Q: The target is a putative non-specific lipid-transfer protein 14 from Petrosaviidae, and the binder is a nanobody of 117 residues. The sequence shown for the target may be only one domain of it.
Target sequence: MSCMKEATHASIDCTTVLSLISGCSNFVEFGDPEPLLGTPCCDGVTNMYKVASDSIENRRSTCNCMMGFITMYNPNATAVARLPGLCGVSLGFTIDPATACDT
Starting nanobody: DVQLVESGGGVVQPGGSLRLSCVASGYISSNAPYGWYRQAPGKEREKVAHISSDGTTYYADSAKGRFTISRDESKNTVYLQMNSLRPEDTAAYYCRAFDFDRVELYWGQGTLVTVSS

Predicted starting complex, target first:
Amino acid sequence: MSCMKEATHASIDCTTVLSLISGCSNFVEFGDPEPLLGTPCCDGVTNMYKVASDSIENRRSTCNCMMGFITMYNPNATAVARLPGLCGVSLGFTIDPATACDT
Amino acid sequence: DVQLVESGGGVVQPGGSLRLSCVASGYISSNAPYGWYRQAPGKEREKVAHISSDGTTYYADSAKGRFTISRDESKNTVYLQMNSLRPEDTAAYYCRAFDFDRVELYWGQGTLVTVSS
Repeated sequence: MSCMKEATHASIDCTTVLSLISGCSNFVEFGDPEPLLGTPCCDGVTNMYKVASDSIENRRSTCNCMMGFITMYNPNATAVARLPGLCGVSLGFTIDPATACDT
Repeated sequence: DVQLVESGGGVVQPGGSLRLSCVASGYISSNAPYGWYRQAPGKEREKVAHISSDGTTYYADSAKGRFTISRDESKNTVYLQMNSLRPEDTAAYYCRAFDFDRVELYWGQGTLVTVSS
């Protein structure tokens, strides 16, 4: 399990996760404009959903990556929390600074 | 080894204009957004303007209609054009970039803008 994160084709790491939402950068920073289905932002969020739904381990990794992003980037917290719903997916965790990723 | 270097700050009278520059040295992914932030003495750093990799821009309410963020990819440079400056715009202005592919956040050293008569 832990070795997979060290390989070049490891299943999930934060560069993989966070590159998926690069198209959302205005929205996650300022809360506006709201993303639309079919845009690069929501396509990326949908792909994040697919990664997170592959396994509980992927969900936890995705969650930890998003919590680390929030701490480092200091985005618009309300915007980031709304992002999955605006793109029509559920990640299985709340994107909130207080989220515990072990559930 | 990436560095962001701001320049163009200075002292200007109310109603004046300044253009800030942020030059990136080293590699930053083409998907990286840039932003301008400012911190006035005794206050918290606040968001001013943001430009995404596709060129889409966004502004804080305090900057709308007066400030313009732009990017010149050929020079690895991001600009903040500040017009109709007010004393409350006095602050250190910082450039920020985030490389989504490397998960790395870069800040510049800041450039001081003083708006006073």
What kind of protein is this, and where does the nanobody sit?

A: Lipid-transfer proteins are small plant proteins that carry lipids. The site is mostly helical, running from target Cys14 to Phe30 and from Phe69 to Tyr73, with loop residues Asp32, Pro33, Pro75 and Asn76 beside it. It mixes a greasy patch with acidic Glu29 and Asp32. All the structures and binding effects discussed here are computed by a prediction model, not measured in a laboratory. Numbering is sequential along each chain, not an antibody scheme.

Q: The first mutant has Tyr58→Trp in CDR2 and Phe98→Leu in CDR3. Tyr58 lies against target Phe30 and Asp32, and Phe98 against target Phe69, Met72 and Tyr73. What happens?

A: The pair is predicted to be very harmful, so the starting design remains the running best. The model settles on no trustworthy placement, leaving no new contacts to read. Leucine may be a poor match for the size and flat shape of Phe98, but the two replacements can't be separated.

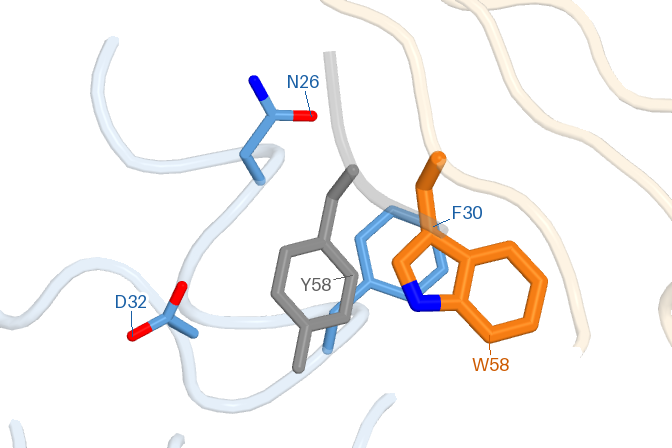
Close-up of Tyr58→Trp with target Asn26, Phe30 and Asp32; the old side chain is gray, the new one orange and the target's residues blue. In every panel, a dashed line is a polar contact in that particular model; the text counts only contacts that most of the models share.

Q: The next mutant combines Thr57→Leu in CDR2 with Arg96→Ile and Asp101→Thr in CDR3. Arg96 forms a salt bridge with target Glu29 and hydrogen-bonds and packs against target Tyr73. Thr57 only grazes target Asn26, and Asp101 only grazes target Thr15 and Ser19. Does it hold?

A: Computed binding goes down sharply, and the running best is unchanged. No reliable pose emerges. Isoleucine has no charge to offer target Glu29, which is a plausible part of the loss.

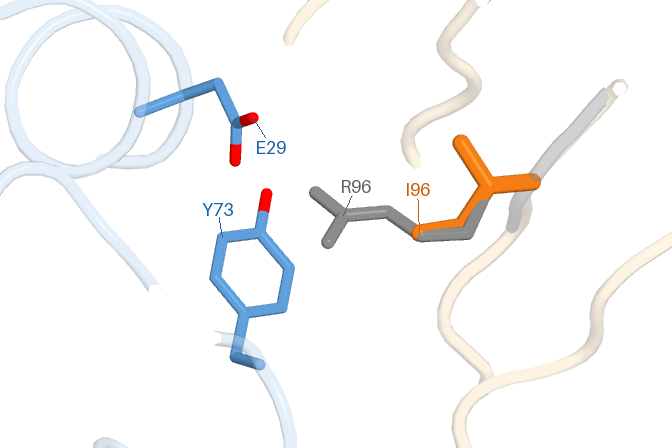
Close-up of Arg96→Ile, laid onto the earlier design's pose, with target Glu29 and Tyr73.

Q: Now Pro33→Leu in CDR1, Ser52→Thr in CDR2 and Phe100→Met in CDR3. Pro33 touches target Ser25, Ser52 skims target Ser25 and Asn26, and Phe100 lies among target Leu18, Ile21, Ser22, Ser25 and Phe69. What is the effect?

A: A large predicted loss, so none of the three is kept. The interface can't be placed with confidence. Methionine is greasy but lacks the aromatic ring of Phe100, which may matter here.

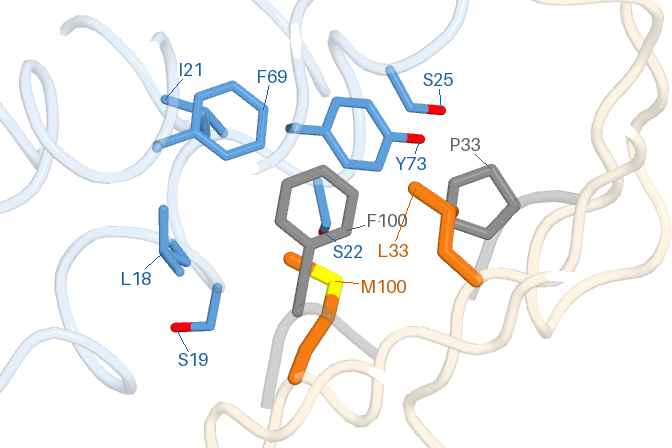
Close-up of Phe100→Met and Pro33→Leu, with target Leu18, Ser22, Ser25, Phe69 and neighbouring residues.

Q: Two CDR3 replacements follow: Phe100→Thr and Val103→Trp. Phe100 has the contacts just described, and Val103 packs against target Cys14, Thr15, Leu18 and Met72. Is this tolerated?

A: It is expected to reduce affinity greatly, and the running best stands. Again the model commits to no binding mode. Threonine is smaller and more polar than phenylalanine, while tryptophan is far bulkier than valine; either mismatch could contribute.

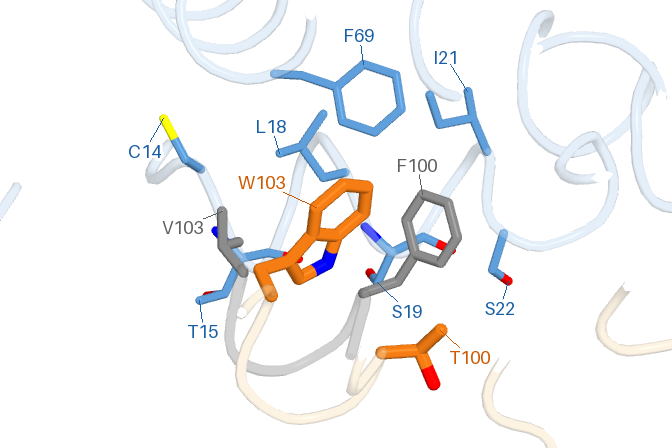
Close-up of Val103→Trp and Phe100→Thr, laid onto the earlier design's pose, with target Cys14, Thr15, Leu18, Phe69 and neighbouring residues.

Q: Consider Tyr59→Trp in CDR2 with Phe100→Ile and Leu105→Phe in CDR3. Tyr59 makes slight contact with target Phe30, Phe100 fills its place by target Leu18 and Phe69, and Leu105 rests on target Met72. Better or worse?

A: Much worse: predicted affinity falls steeply, and nothing is carried forward. The new contacts are unknown because the pose is uncertain. Isoleucine keeps the greasiness of Phe100 but not its ring, a possible factor among three.

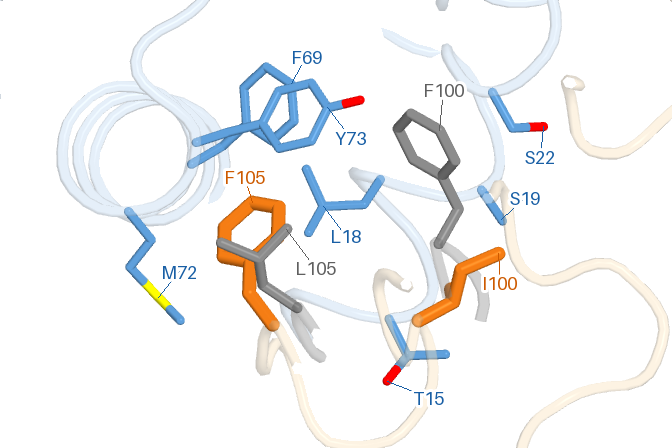
Close-up of Phe100→Ile and Leu105→Phe, with target Leu18, Phe69, Met72 and neighbouring residues.

Q: Another triple mutant has Thr57→Ala, Phe100→Leu and Val103→Gly. Thr57 grazes target Asn26, Phe100 packs against target Leu18 and its neighbours, and Val103 covers target Cys14, Thr15, Leu18 and Met72. How does it do?

A: It is predicted to be strongly harmful, leaving the running best in place. There is no dependable pose to inspect. Glycine has no side chain with which to cover the greasy surface that Val103 touches, a likely but unisolated weakness.

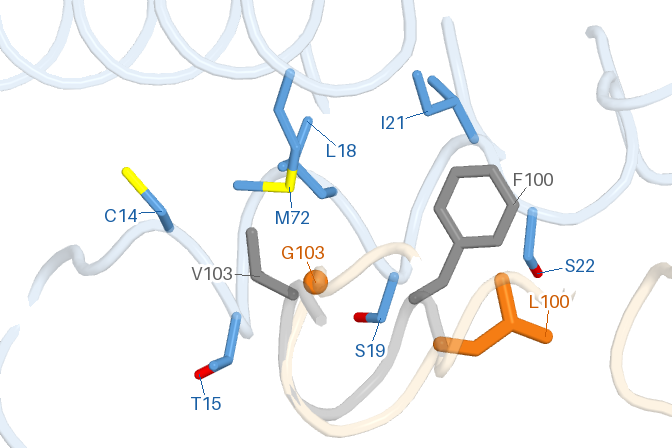
Close-up of Phe100→Leu and Val103→Gly, laid onto the earlier design's pose, with target Cys14, Thr15, Leu18, Met72 and neighbouring residues.

Q: What of Phe100→Ser with Leu105→Trp? Phe100 lies against target Leu18, Ile21, Ser22, Ser25 and Phe69, and Leu105 against target Met72.

A: Computed binding goes down by a large margin, and both replacements are dropped. The predicted complex loses its definition. Serine is small and polar, so it probably can't replace the greasy contact of Phe100.

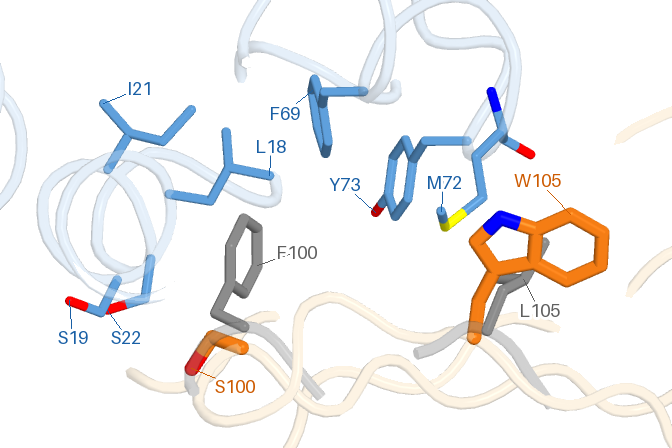
Close-up of Phe100→Ser and Leu105→Trp, laid onto the earlier design's pose, with target Leu18, Phe69, Met72 and neighbouring residues.

Q: The next mutant carries Tyr59→Thr, Phe98→Trp and Phe100→Leu. Tyr59 grazes target Phe30, Phe98 packs against target Phe69, Met72 and Tyr73, and Phe100 against target Leu18 and its neighbours. What is predicted?

A: A large loss, with the running best still the starting design. The model can't fix the nanobody on the site, and the contacts don't show which replacement is to blame.

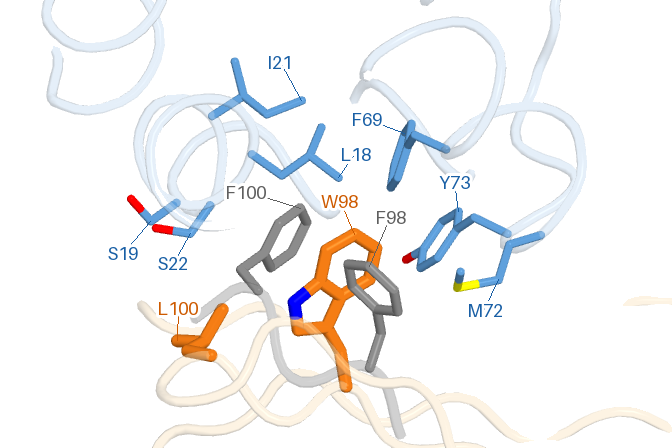
Close-up of Phe100→Leu and Phe98→Trp, laid onto the earlier design's pose, with target Leu18, Phe69, Met72, Tyr73 and neighbouring residues.

Q: Now Tyr58→Arg in CDR2, with Asp101→Ser and Glu104→Arg in CDR3. Tyr58 packs against target Phe30 and Asp32, Asp101 grazes target Thr15 and Ser19, and Glu104 has no steady contact. What changes?

A: Predicted affinity rises greatly, and all three replacements enter the running best. Arg58 forms a salt bridge with target Asp32 and also packs against target Asn26, Phe30 and Pro33. Thr56 gains a hydrogen bond to target Asn26. Ser101 still only grazes the target and Arg104 makes no steady contact. The opposite charges of Arg58 and target Asp32 offer a likely reason, though the three were not tested apart.

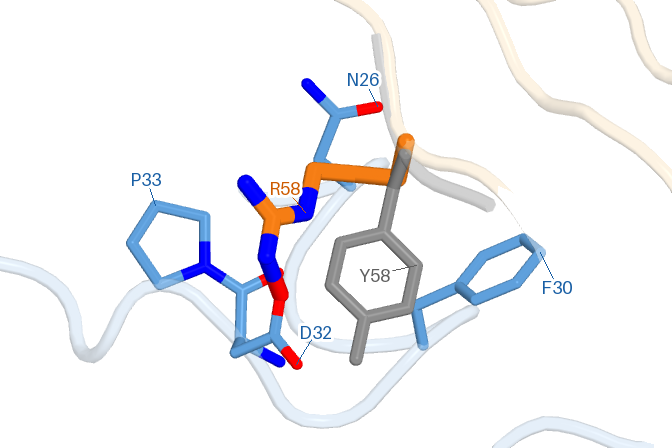
Close-up of Tyr58→Arg, with target Asn26, Phe30, Asp32 and Pro33.

Q: On that background, try Phe98→Ser, Val103→Pro and Leu105→Asn. Phe98 touches target Phe69, Met72 and Tyr73; Val103 touches target Cys14, Thr15, Leu18 and Met72; Leu105 touches target Met72. Does this work?

A: It is predicted to be very harmful, and the running best is retained. Ser98 keeps only target Tyr73, and Pro103 only target Leu18 and Met72. Asn105 still packs against target Met72 and hydrogen-bonds to its backbone. Phe100 gains target Tyr73, but Asn31 loses target Ser22. The reduced greasy contact probably outweighs the added hydrogen bond.

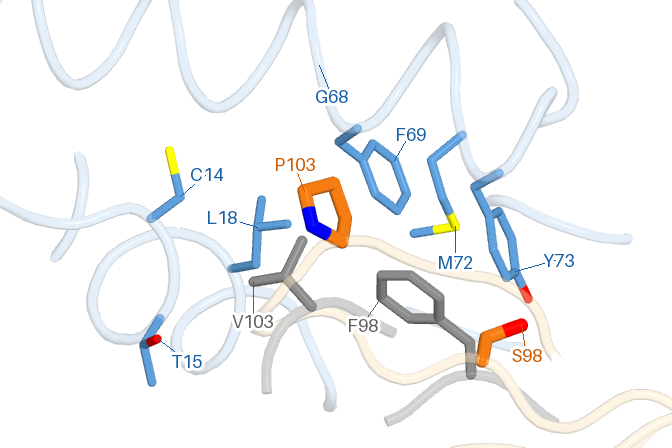
Close-up of Val103→Pro and Phe98→Ser, with target Cys14, Leu18, Phe69, Met72, Tyr73 and neighbouring residues.

Q: Next come Ser52→Thr, Phe98→Tyr and Phe100→Arg. Ser52 skims target Ser25 and Asn26, and Phe98 packs against target Phe69, Met72 and Tyr73. Phe100 touches target Leu18, Ile21, Ser22 and Phe69, while its backbone hydrogen-bonds to target Ser19. What follows?

A: A steep predicted loss, so the running best doesn't change. No pose is secure enough to describe. A charged arginine is likely to be unwelcome against the greasy residues around Phe100.

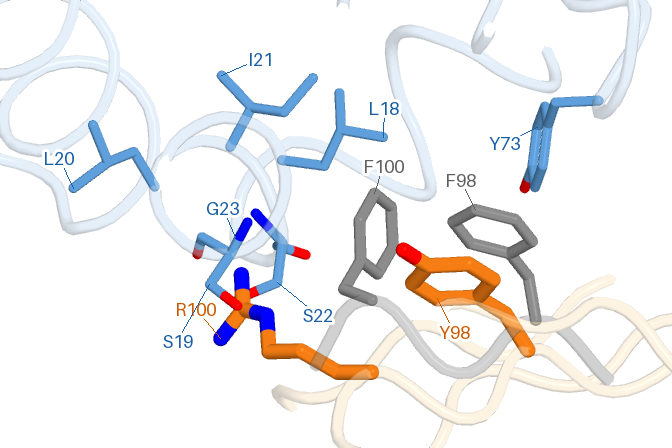
Close-up of Phe100→Arg and Phe98→Tyr, laid onto the earlier design's pose, with target Leu18, Ile21, Ser22, Tyr73 and neighbouring residues.

Q: And Thr57→Ile, Phe98→Leu and Ser101→Arg? Thr57 grazes target Asn26, Ser101 grazes target Thr15 and Ser19, and Phe98 packs against target Phe69, Met72 and Tyr73.

A: Computed binding drops far below the running best, which is kept. The binding mode becomes unclear, so the contacts can't assign the loss to any one replacement.

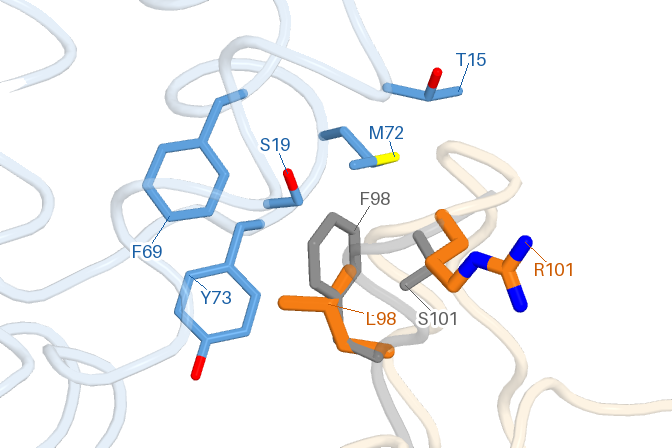
Close-up of Phe98→Leu and Ser101→Arg, with target Thr15, Ser19, Phe69, Met72 and Tyr73.

Q: Take two replacements by alanine, Pro33→Ala and Ser52→Ala. Pro33 packs against target Ser25, and Ser52 skims target Ser25 and Asn26. Helpful or harmful?

A: Together they are predicted to be helpful, a plain gain, and both join the running best. Ala33 only grazes target Ser25 and Tyr73, and Ala52 touches as lightly as Ser52 did. Asn31 trades its packing on target Ser22 for a hydrogen bond. These small changes don't clearly explain the gain.

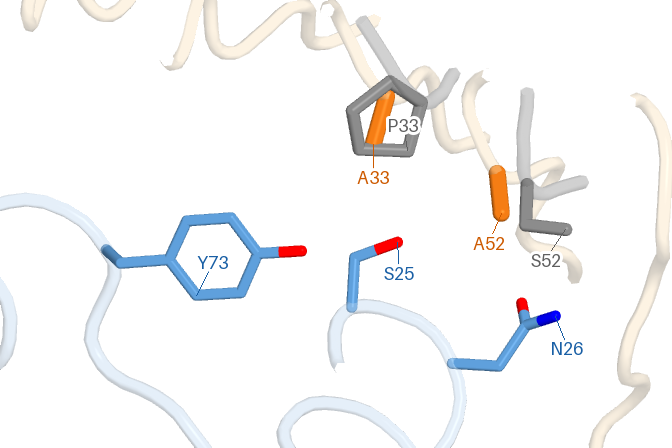
Close-up of Pro33→Ala and Ser52→Ala, with target Ser25, Asn26 and Tyr73.

Q: With those in place, consider Arg96→Tyr and Leu105→Ala. Arg96 has its salt bridge with target Glu29 and also packs against and hydrogen-bonds to target Tyr73; Leu105 packs against target Met72. What is the result?

A: It is expected to reduce affinity greatly, and neither replacement is adopted. Tyr96 hydrogen-bonds to target Glu29 but loses target Tyr73. Ala105 still touches target Met72. Lys47 gains a salt bridge with target Glu29 and a hydrogen bond to the backbone of target Asn74, and Phe98 reaches target Leu18. Tyrosine lacks arginine's positive charge, which the new contacts may not make up for.

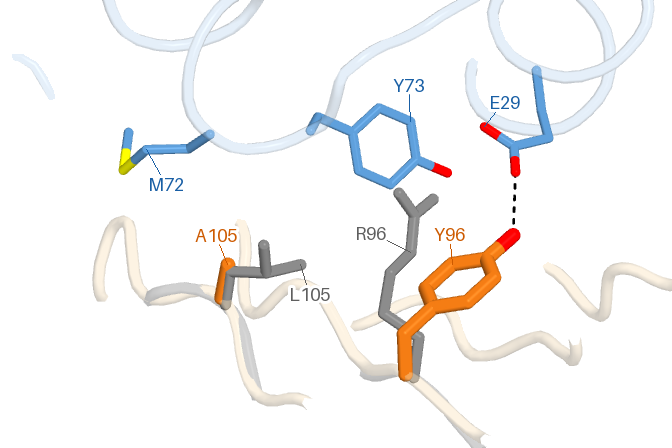
Close-up of Arg96→Tyr and Leu105→Ala, with target Glu29, Met72 and Tyr73.

Q: Now Thr57→Leu, Arg58→His and Arg96→Leu. Thr57 grazes target Asn26, Arg58 bonds with target Asp32 and packs around it, and Arg96 bonds with target Glu29 and Tyr73. Can the interface absorb this?

A: No: a large loss is predicted, and the running best remains. No firm pose is left. Leucine is uncharged and histidine is usually less positively charged than arginine, so weaker pairing with the two acidic target residues is a plausible cause.

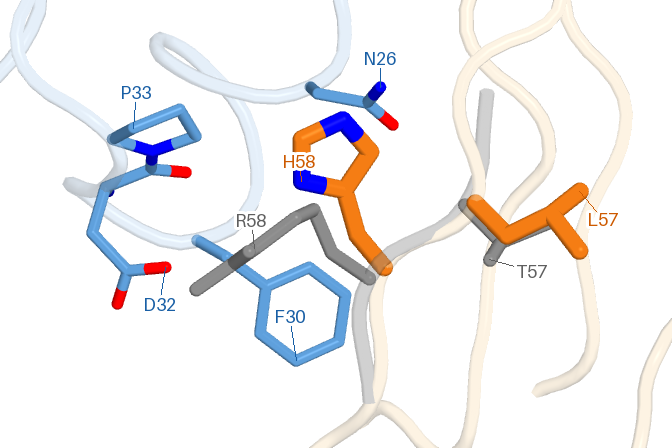
Close-up of Arg58→His and Thr57→Leu, laid onto the earlier design's pose, with target Asn26, Phe30, Asp32 and Pro33.

Q: What if Arg96→Leu is paired with Phe100→Leu? Arg96 holds target Glu29 and Tyr73; Phe100 packs against target Leu18, Ile21, Ser22, Ser25 and Phe69, with a backbone hydrogen bond to target Ser19.

A: Predicted affinity falls sharply, and the running best is untouched. The nanobody takes a different pose, in which Leu96 packs against target Met72 and Leu100 against target Cys14, with a backbone-to-backbone hydrogen bond there. Losing a charge and an aromatic ring together may have removed what favored the earlier pose.

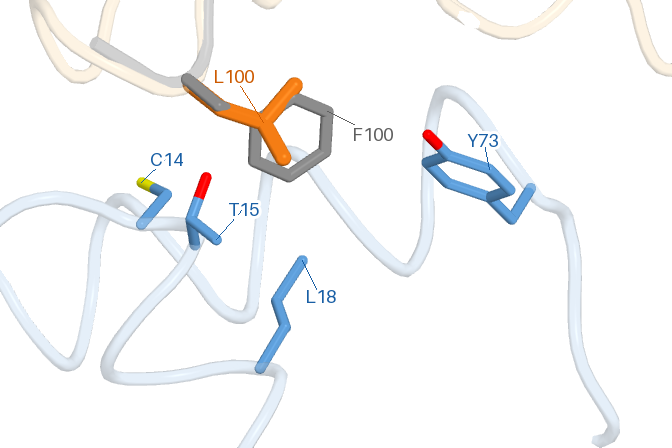
Close-up of Phe100→Leu, the old binder laid onto the new pose, with target Cys14, Thr15, Leu18 and Tyr73.

Q: Finally, Phe98→Thr with Ser101→Asp, which restores the starting residue at 101. Phe98 packs against target Phe69, Met72 and Tyr73; Ser101 grazes target Thr15 and Ser19. How does it compare?

A: It is predicted to be harmful, a plain loss rather than a large one, and the running best stays. Thr98 keeps only target Tyr73, and Asp101 grazes the same residues as before. Phe100 gains target Tyr73 but loses target Ile21. Threonine's smaller, more polar side chain probably covers less of the greasy patch.

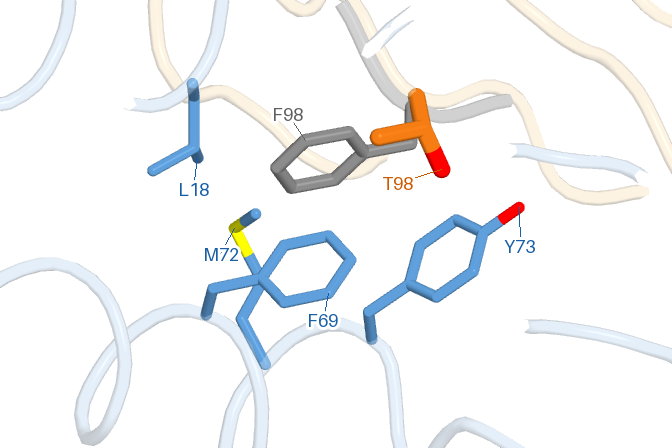
Close-up of Phe98→Thr, with target Leu18, Phe69, Met72 and Tyr73.

Q: Which design is best overall?

A: The one carrying Pro33→Ala, Ser52→Ala, Tyr58→Arg, Asp101→Ser and Glu104→Arg. Its computed binding is far above that of the starting design, and its predicted interface is confident.
Final nanobody: DVQLVESGGGVVQPGGSLRLSCVASGYISSNAAYGWYRQAPGKEREKVAHIASDGTTRYADSAKGRFTISRDESKNTVYLQMNSLRPEDTAAYYCRAFDFSRVRLYWGQGTLVTVSS

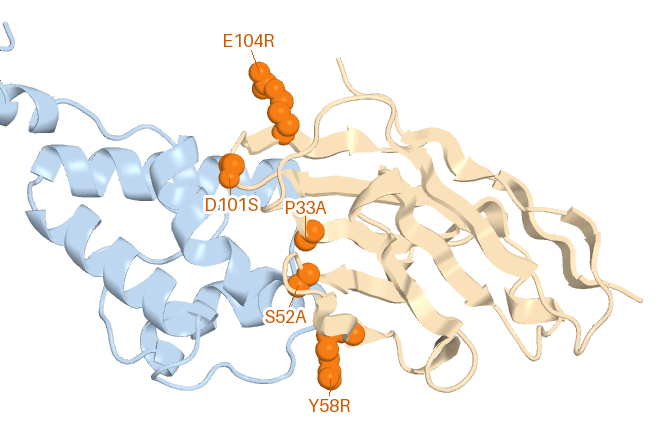
The whole final complex, with the target pale blue, the binder pale orange and the side chains that differ from the start as orange spheres.

Q: What, then, does this target want from a binder?

A: The predictions favor a greasy CDR3 center flanked by positive charge. Phe98 and Phe100 cover the patch around target Leu18, Phe69 and Met72. Every mutant that changes either one loses, including those with other greasy or aromatic side chains, so phenylalanine is the safest choice at both. Val103 and Leu105 extend that patch. Medium-sized greasy side chains look best there, since larger, smaller and polar ones all appear only in losing mutants.

Arginine suits position 96, facing target Glu29, where uncharged side chains always accompany losses. It also suits position 58, facing target Asp32, where tryptophan and histidine appear in losing mutants. His50, Tyr37 and Lys47 also touch the acidic edge or its neighbours, but were never varied.

At positions 33 and 52, small alanine is favored, while the bulkier leucine at 33 and threonine at 52 occur in losing mutants. Positions 57 and 59 offer no gain in any mutant, and 101 gives no clear rule. Because replacements always came in groups, these are leanings rather than isolated effects. The main things to avoid are trimming the greasy center, putting charge into it, and giving up the arginines that face the acidic residues.